# A minibinder at the surface of FliJ

The target is the flagellar protein FliJ from Alteromonadaceae.

Target sequence: MEQRKEDKMASDFAKAQQDLQEHEMRQQALNEHKAQYMQDVMDRGRAGVDIQQMNRFQAFIGKLDQACSLQANKVTTARKVVDQRRALWLNQQRKRKAIEALIDKQKQAMQLAEQRAEQKMFDEFAMQQFVRKQLT

Starting binder: PTIEELEKEVEKSKKKIKHFKKKLAEYKKKAEDLKNAPDAGSPDGARKLDRTEFYIQLSIIQIDYWIRKVIFLKKEIKELS

Here is the predicted structure of the unmutated complex.
Amino acid sequence: MEQRKEDKMASDFAKAQQDLQEHEMRQQALNEHKAQYMQDVMDRGRAGVDIQQMNRFQAFIGKLDQACSLQANKVTTARKVVDQRRALWLNQQRKRKAIEALIDKQKQAMQLAEQRAEQKMFDEFAMQQFVRKQLT
Amino acid sequence: PTIEELEKEVEKSKKKIKHFKKKLAEYKKKAEDLKNAPDAGSPDGARKLDRTEFYIQLSIIQIDYWIRKVIFLKKEIKELS
Repeated sequence: MEQRKEDKMASDFAKAQQDLQEHEMRQQALNEHKAQYMQDVMDRGRAGVDIQQMNRFQAFIGKLDQACSLQANKVTTARKVVDQRRALWLNQQRKRKAIEALIDKQKQAMQLAEQRAEQKMFDEFAMQQFVRKQLT
Repeated sequence: PTIEELEKEVEKSKKKIKHFKKKLAEYKKKAEDLKNAPDAGSPDGARKLDRTEFYIQLSIIQIDYWIRKVIFLKKEIKELS
């Protein structure tokens, strides 16, 4: 039961990590496209383009900035999910280990009680044999 | 840059516009197929649709950029001619 819960949470954590990686790759792609387009604008601006052309490029860069910002928010959200899934998995792992330690402790206590009961039975048997020999 | 070099950049840019318009159409079709798929609404279906919608957005951005570049290049050619 507890091992199955831990395994599921480990799987959920792994899936969250994959989702984060995909969103990070999308963010990188957008940032690279933005950098390329900004370089093109700078190159054309040095050639003395008129203000209307520069405004059109700036409007485009604004659209790209908004796309980058939205993707950055998706990365932030995906990172929070990874953190949550990691915490759930580690918490379940601690719970499983604590239960296992308690079971081991109970098993050791039962083994000791059996040993003490066996020793007590041997002591009583030896006493009965001693008493029996004294009556003859 | 020469007029000939600028005209080559215009043709390259027009090819990019055509390429991304084709990609946009393909992604829009894929998005519609995913909305009607048996696993639509499942976590996996939602993930596939989200990825496709990102590439639609990226294709639109690319088309917009290359169109603006064609307009700029043609104005530069006119000023040199």

All structures and outcomes here come from computation, and none has been measured in an experiment.

## The nonpolar centre and its flanks

The first variant is Ile61Leu/Phe72Met/Glu76Asp. The binder's Ile61 packs on the target's Phe60 and Leu64, Phe72 lies against the target's Arg44, Val49, Gln53 and Phe57, and Glu76 has no steady partner. The swaps are predicted to improve binding and are carried forward. Leu61 keeps the contact with Leu64, Met72 keeps all but Val49, and Asp76 forms a salt bridge with Arg44, a plausible source of the gain.

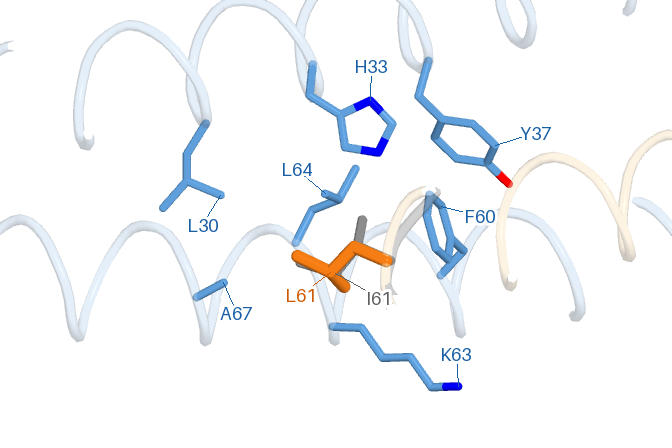
Ile61Leu near the target's Phe60 and Leu64, with the old side chain gray, the new one orange and target residues blue. These views use one predicted model apiece and draw its polar contacts as dashes; some don't hold up in repeat predictions, and the text doesn't count them.

In Arg51Tyr/Phe54Leu/Leu61Arg, the outgoing residues pair with the target's Glu22, rest on its Arg26 and Leu30, and touch its Leu64, respectively. Predicted binding is essentially unchanged, and the swaps are set aside. The binder docks differently, with Tyr51 and Leu54 against the target's Met54 and Arg61 paired with its Asp65, so the result says little about the original site.

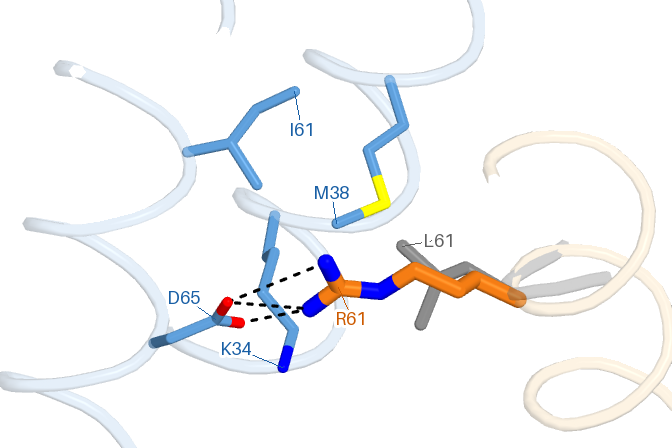
Leu61Arg with the target's Lys34, Met38 and Asp65.

Asp50Tyr/Lys75Trp replaces the binder's salt bridges to the target's Arg26 and Asp50, respectively. It is predicted to impair binding severely. No reliable pose emerges, perhaps because bulky rings cannot replace either charge pair.

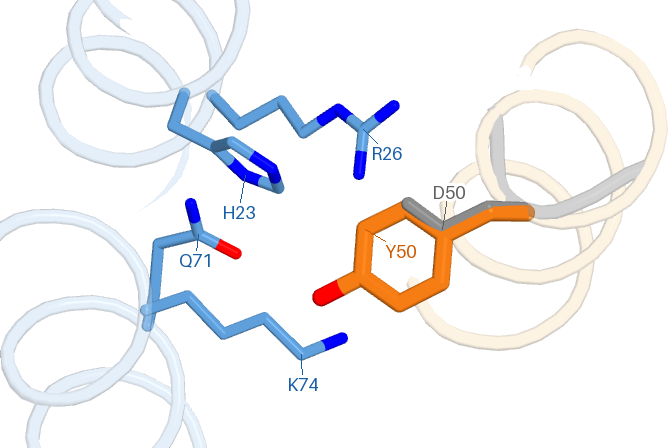
Asp50Tyr near the target's Arg26 and Lys74.

Asp50Ser/Tyr65Glu alters the same aspartate along with Tyr65, which packs on the target's His33, Tyr37, Asp40 and Phe60 and hydrogen-bonds to Asp40. The model predicts impaired binding. The binder moves, and Glu65 pairs with the target's Lys34. An acid probably suits the aromatic, acidic surroundings of Tyr65 poorly.

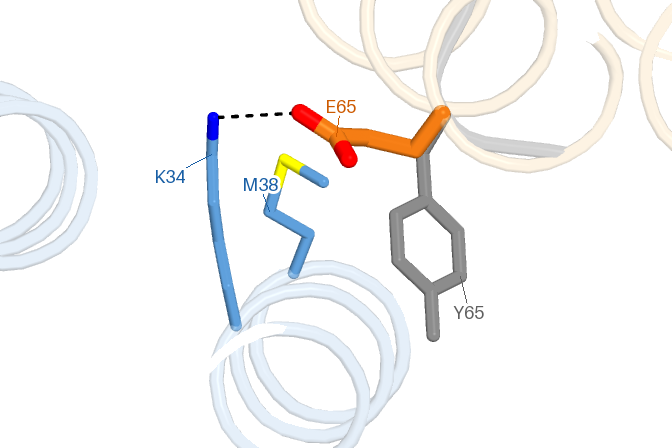
Tyr65Glu with the target's Lys34 and Met38.

Next comes Phe54Glu/Gln57Lys/Gln62Asn. Phe54 covers the target's Arg26 and Leu30, Gln57 grazes its Ala67, and Gln62 lies on its His33. A large impairment of binding is predicted. The binder cannot be placed with confidence, possibly because a charge replaces the ring over Leu30.

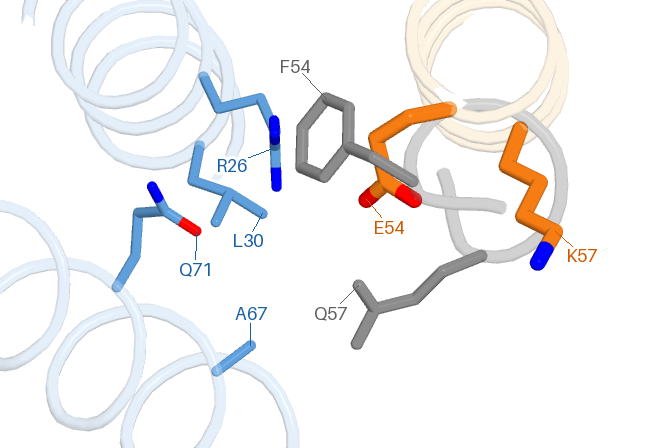
Phe54Glu and Gln57Lys near the target's Arg26, Leu30 and Ala67.

## The surface from Asp40 to Lys63 of FliJ

Asp64Glu/Tyr65Gly/Met72Lys changes the tyrosine, the methionine on the target's Arg44, Gln53 and Phe57, and an aspartate that rests on the target's Phe60 and pairs with its Lys63. This variant is predicted to impair binding. In the altered pose, none of the new residues holds a steady contact. Glycine removes the ring and tends to destabilize helices, making it a likely contributor.

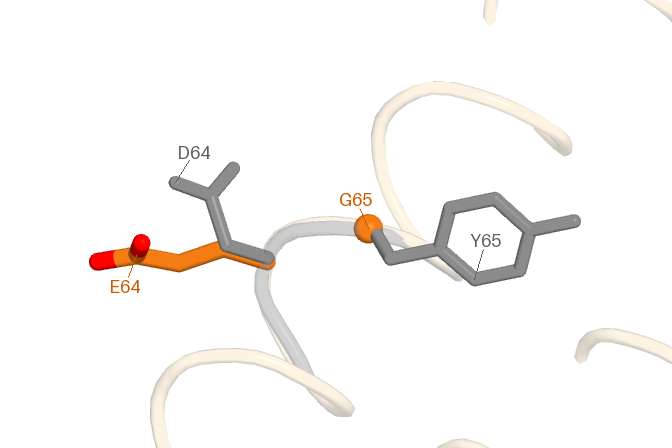
Tyr65Gly and Asp64Glu, shown without target residues.

In Arg47Ala/Gln57Asp/Lys69Ser, the first two positions only brush the target's Asp19 and Ala67, while Lys69 forms a salt bridge with its Asp40. Binding is predicted to be sharply impaired. Ser69 hydrogen-bonds to the target's Arg44 instead, the pose shifts, and the binder's Arg68 loses its hold on the target's Arg56 and Phe60. The missing charge pair may have helped fix the helix in place.

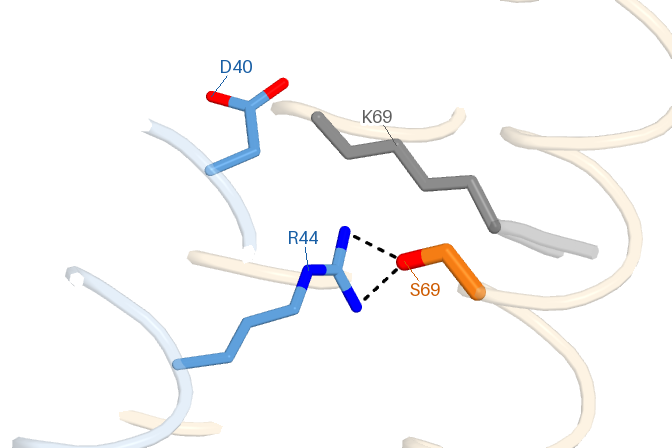
Lys69Ser with the target's Asp40 and Arg44.

Asp64Glu/Val70Ile lengthens the acid facing the target's Phe60 and Lys63 and enlarges a valine with no steady target contact. The pair is predicted to improve binding, giving a new best design so far. Glu64 keeps the same partners, Ile70 still has none, and the binder's Lys75 now packs on the target's Gln53. These contacts do not clearly explain the gain.

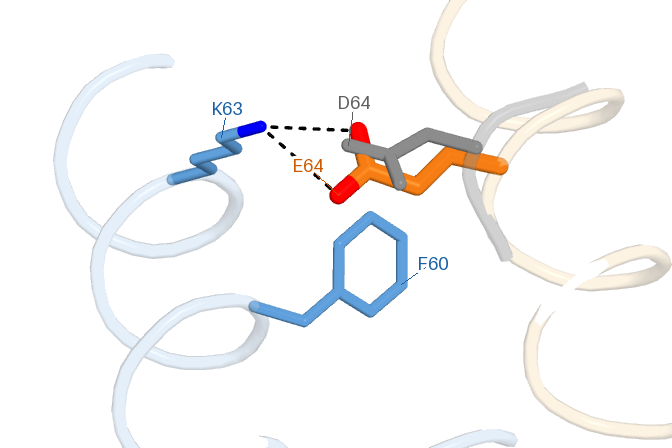
Asp64Glu with the target's Phe60 and Lys63.

Gln57Glu/Gln62Val/Glu64Gln changes the glutamines near the target's Ala67 and His33 and neutralizes the partner of its Lys63. The prediction is impaired binding. Val62 still touches His33, but Glu57 and Gln64 have no steady partners. Since glutamine is close to glutamate in size, charge seems to matter at position 64.

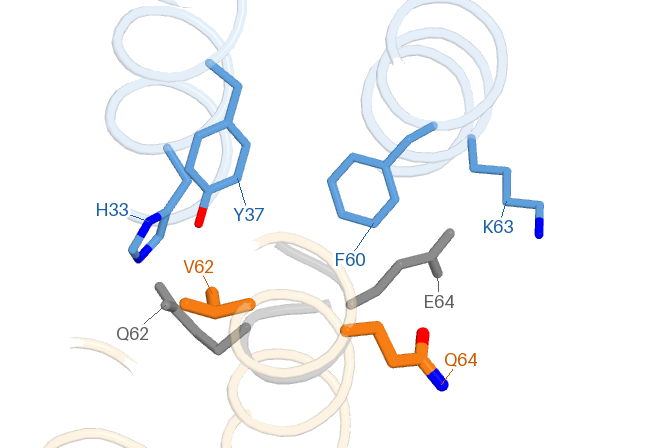
Gln62Val and Glu64Gln near the target's His33, Phe60 and Lys63.

Tyr65Asn/Met72Glu replaces the ring against the target's Tyr37, Asp40 and Phe60 and the methionine against its Arg44, Gln53 and Phe57. These swaps are predicted to impair binding greatly. Asn65 touches the target's His33 and Phe60 but loses Tyr37 and Asp40, while Glu72 leaves Arg44 and pairs with the target's Arg56. The new salt bridge apparently cannot repay the lost packing.

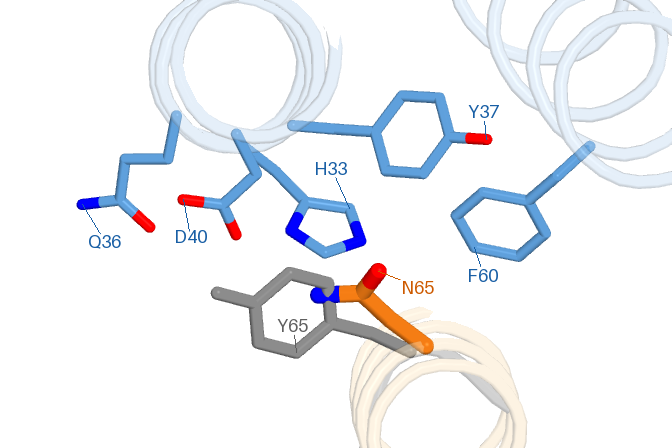
Tyr65Asn with the target's His33, Tyr37, Asp40 and Phe60.

Leu61Ile/Met72Lys restores the original residue over the target's Phe60 and Leu64 and puts a positive charge in the methionine's place. Predicted binding is heavily impaired. Ile61 touches only Leu64, and Lys72 only the target's Arg44. Lysine is the likelier cause, since it gives up Phe57 and sits beside a like charge.

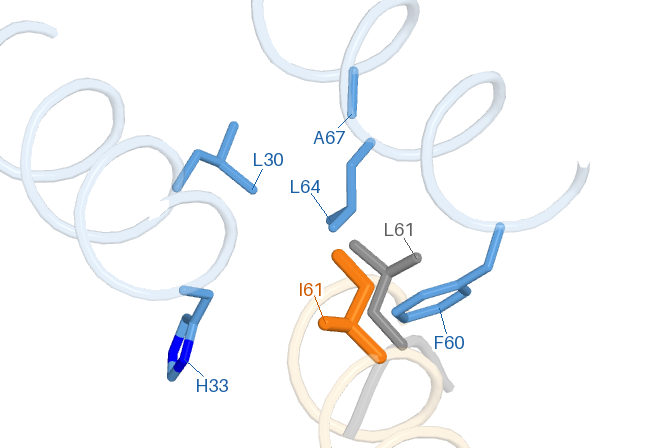
Leu61Ile with the target's Phe60 and Leu64.

## The helical face around Leu30 and Phe60 of FliJ

Arg47Tyr/Leu61Ala/Tyr65Phe replaces the arginine near the target's Asp19, shortens the leucine on its Phe60 and Leu64, and removes the hydroxyl from the tyrosine bonded to its Asp40. The combination is predicted to impair binding. Tyr47 hydrogen-bonds to Asp19, but Ala61 touches only the target's His33, and Phe65 loses both the hydrogen bond and Phe60. The binder's Glu64 also disengages, suggesting a loosened centre.

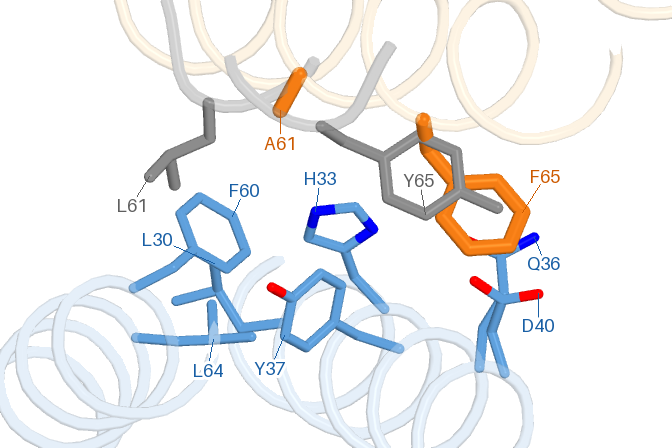
Tyr65Phe and Leu61Ala near the target's Asp40, Phe60 and Leu64.

In Asp50Ala/Leu58Phe/Met72His, the aspartate pairs with the target's Arg26 and Lys74, the leucine grazes its Leu30, and the methionine covers its Arg44, Gln53 and Phe57. Predicted binding stays about level, and the swaps are not kept. Ala50 and His72 make no steady contact, but the binder docks differently, with Phe58 among the target's Val41, Met42, Val49 and Met54. This nonpolar patch may compensate.

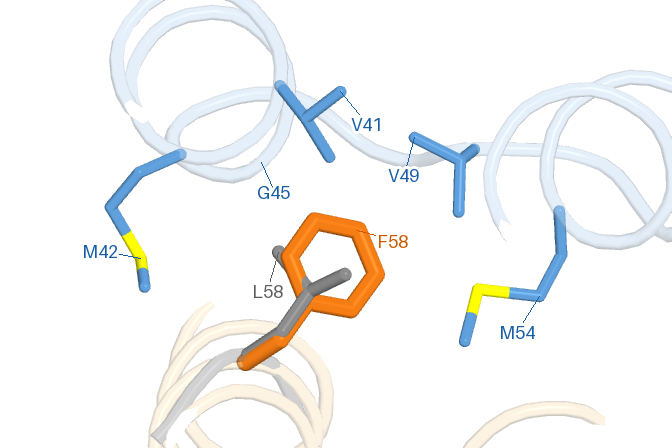
Leu58Phe with the target's Val41, Met42, Val49 and Met54.

Leu58Phe/Arg68His/Leu73Tyr changes that leucine again, along with Leu73, which skims the target's Arg44. Arg68 hydrogen-bonds to the backbone of the target's Arg56 and packs on its Phe60, close to its Lys63. Improved binding is predicted, and this becomes the best design so far. Phe58 rests on the target's Ala29, while Tyr73 has no steady contact. His68 hydrogen-bonds to the target's Tyr37 and packs on Tyr37, Arg56 and Phe60. A mostly neutral ring plausibly relieves repulsion from Lys63, though its effect is not isolated.

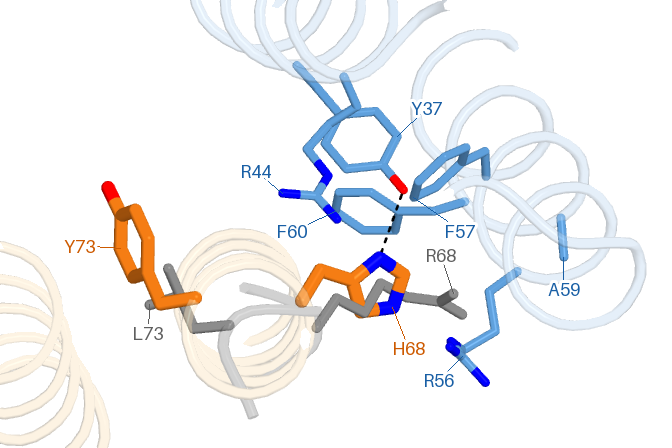
Arg68His and Leu73Tyr near the target's Tyr37, Arg44, Arg56 and Phe60.

Asp50Gln/Arg51Asp/Leu61His replaces the partner of the target's Arg26 and Lys74, the partner of its Glu22, and the leucine on its Phe60 and Leu64. It is predicted to impair binding drastically. No dependable pose remains. Lost salt bridges, an acid facing Glu22 and a polar ring in the centre could all contribute.

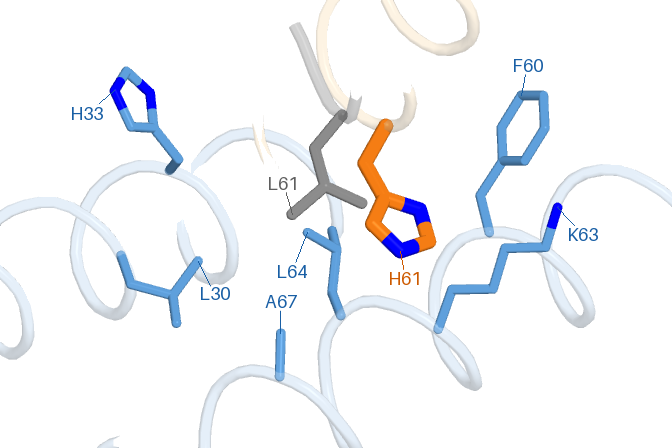
Leu61His near the target's Phe60 and Leu64.

Leu61Met/Lys69Glu/Asp76Gln changes that leucine and the binder's salt bridges to the target's Asp40 and Arg44. The model predicts greatly impaired binding. Met61 makes only glancing contacts, Gln76 has no steady partner, and Glu69 takes over Arg44 while lying close to Asp40. Repulsion there and looser central packing are likely causes.

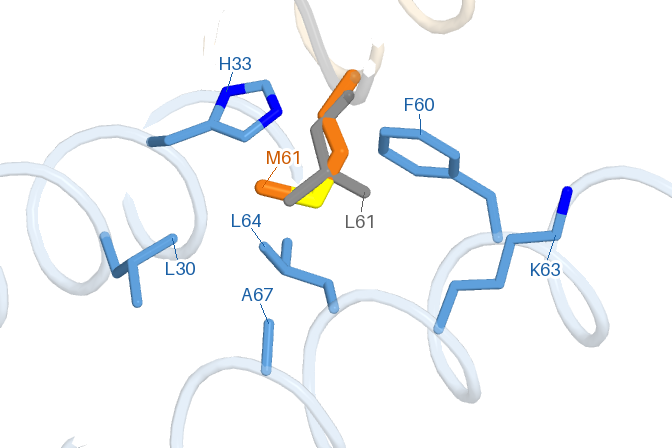
Leu61Met near the target's Leu30, His33, Phe60 and Leu64.

Phe54Ile/Phe58Trp/Glu64Gly alters the rings on the target's Arg26, Leu30 and Ala29 and removes the side chain paired with its Lys63. A severe impairment of binding is predicted. With no trustworthy pose, poor fit of the new side chains cannot be separated from the loss of the acid.

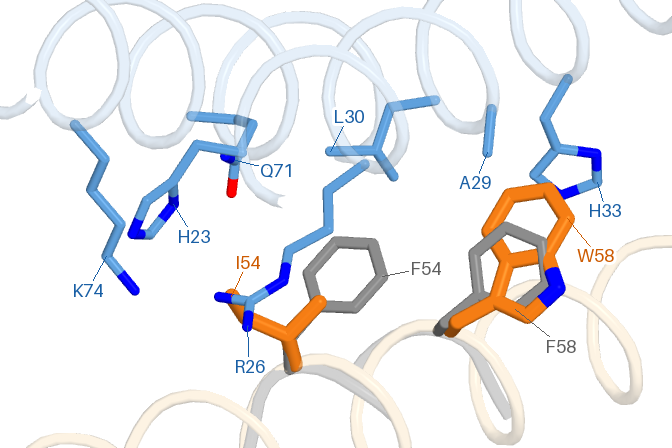
Phe54Ile and Phe58Trp near the target's Arg26, Ala29 and Leu30.

Phe54Leu/Glu79Lys shrinks the residue on the target's Arg26 and Leu30 and reverses a charge with no steady partner. These swaps are predicted to impair binding. Lys79 just reaches the target's Ala47, Leu54 moves onto its Lys74, and the binder's Asp50 loses its salt bridges. In this pose, the phenyl ring may hold the neighbouring charges in register.

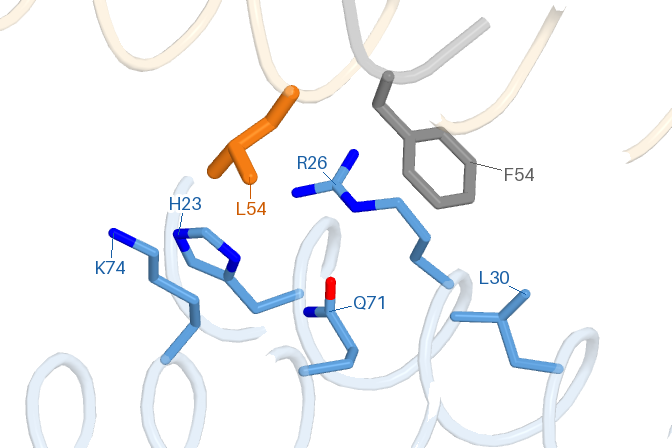
Phe54Leu with the target's Arg26, Leu30 and Lys74.

## The interface as a whole

The best design overall carries Leu58Phe/Ile61Leu/Asp64Glu/Arg68His/Val70Ile/Phe72Met/Leu73Tyr/Glu76Asp. It has a confidently modelled interface and is predicted to bind far better than the starting binder.

Final binder: PTIEELEKEVEKSKKKIKHFKKKLAEYKKKAEDLKNAPDAGSPDGARKLDRTEFYIQFSILQIEYWIHKIIMYKKDIKELS

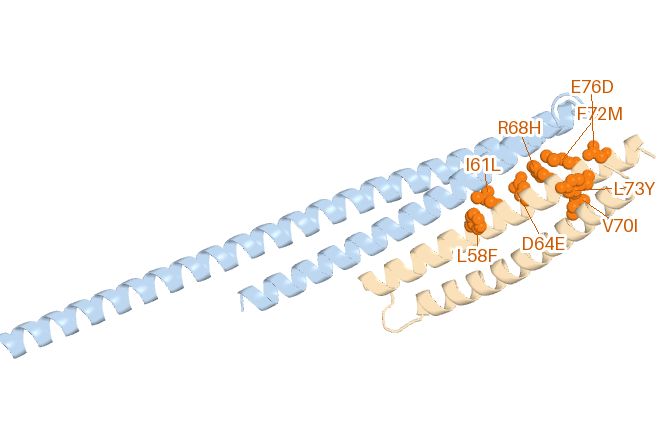
The final complex, with the target pale blue, the binder pale orange and the changed side chains as orange spheres.

The predictions favor a helix with a nonpolar and aromatic centre, although the swaps always come in groups and individual preferences are inferred. On the binder, Phe54 covers the target's Arg26 and Leu30, Phe58 its Ala29, and Leu61 its Phe60 and Leu64. Tyr65 supplies a ring for the target's Tyr37 and Phe60 and a hydroxyl for its Asp40. His68 fits against the same aromatic pair, and Met72 gives uncharged packing on the target's Arg44 and Phe57.

Around this centre, the predictions favor complementary charges. Acids at binder positions 50, 64 and 76 meet the target's Arg26 and Lys74, Lys63, and Arg44, respectively. Bases at 51, 69 and 75 meet its Glu22, Asp40 and Asp50. In this pose, they argue against replacing Phe54 or Tyr65, putting a small or polar residue at 61, charging position 72, and removing or reversing the paired charges.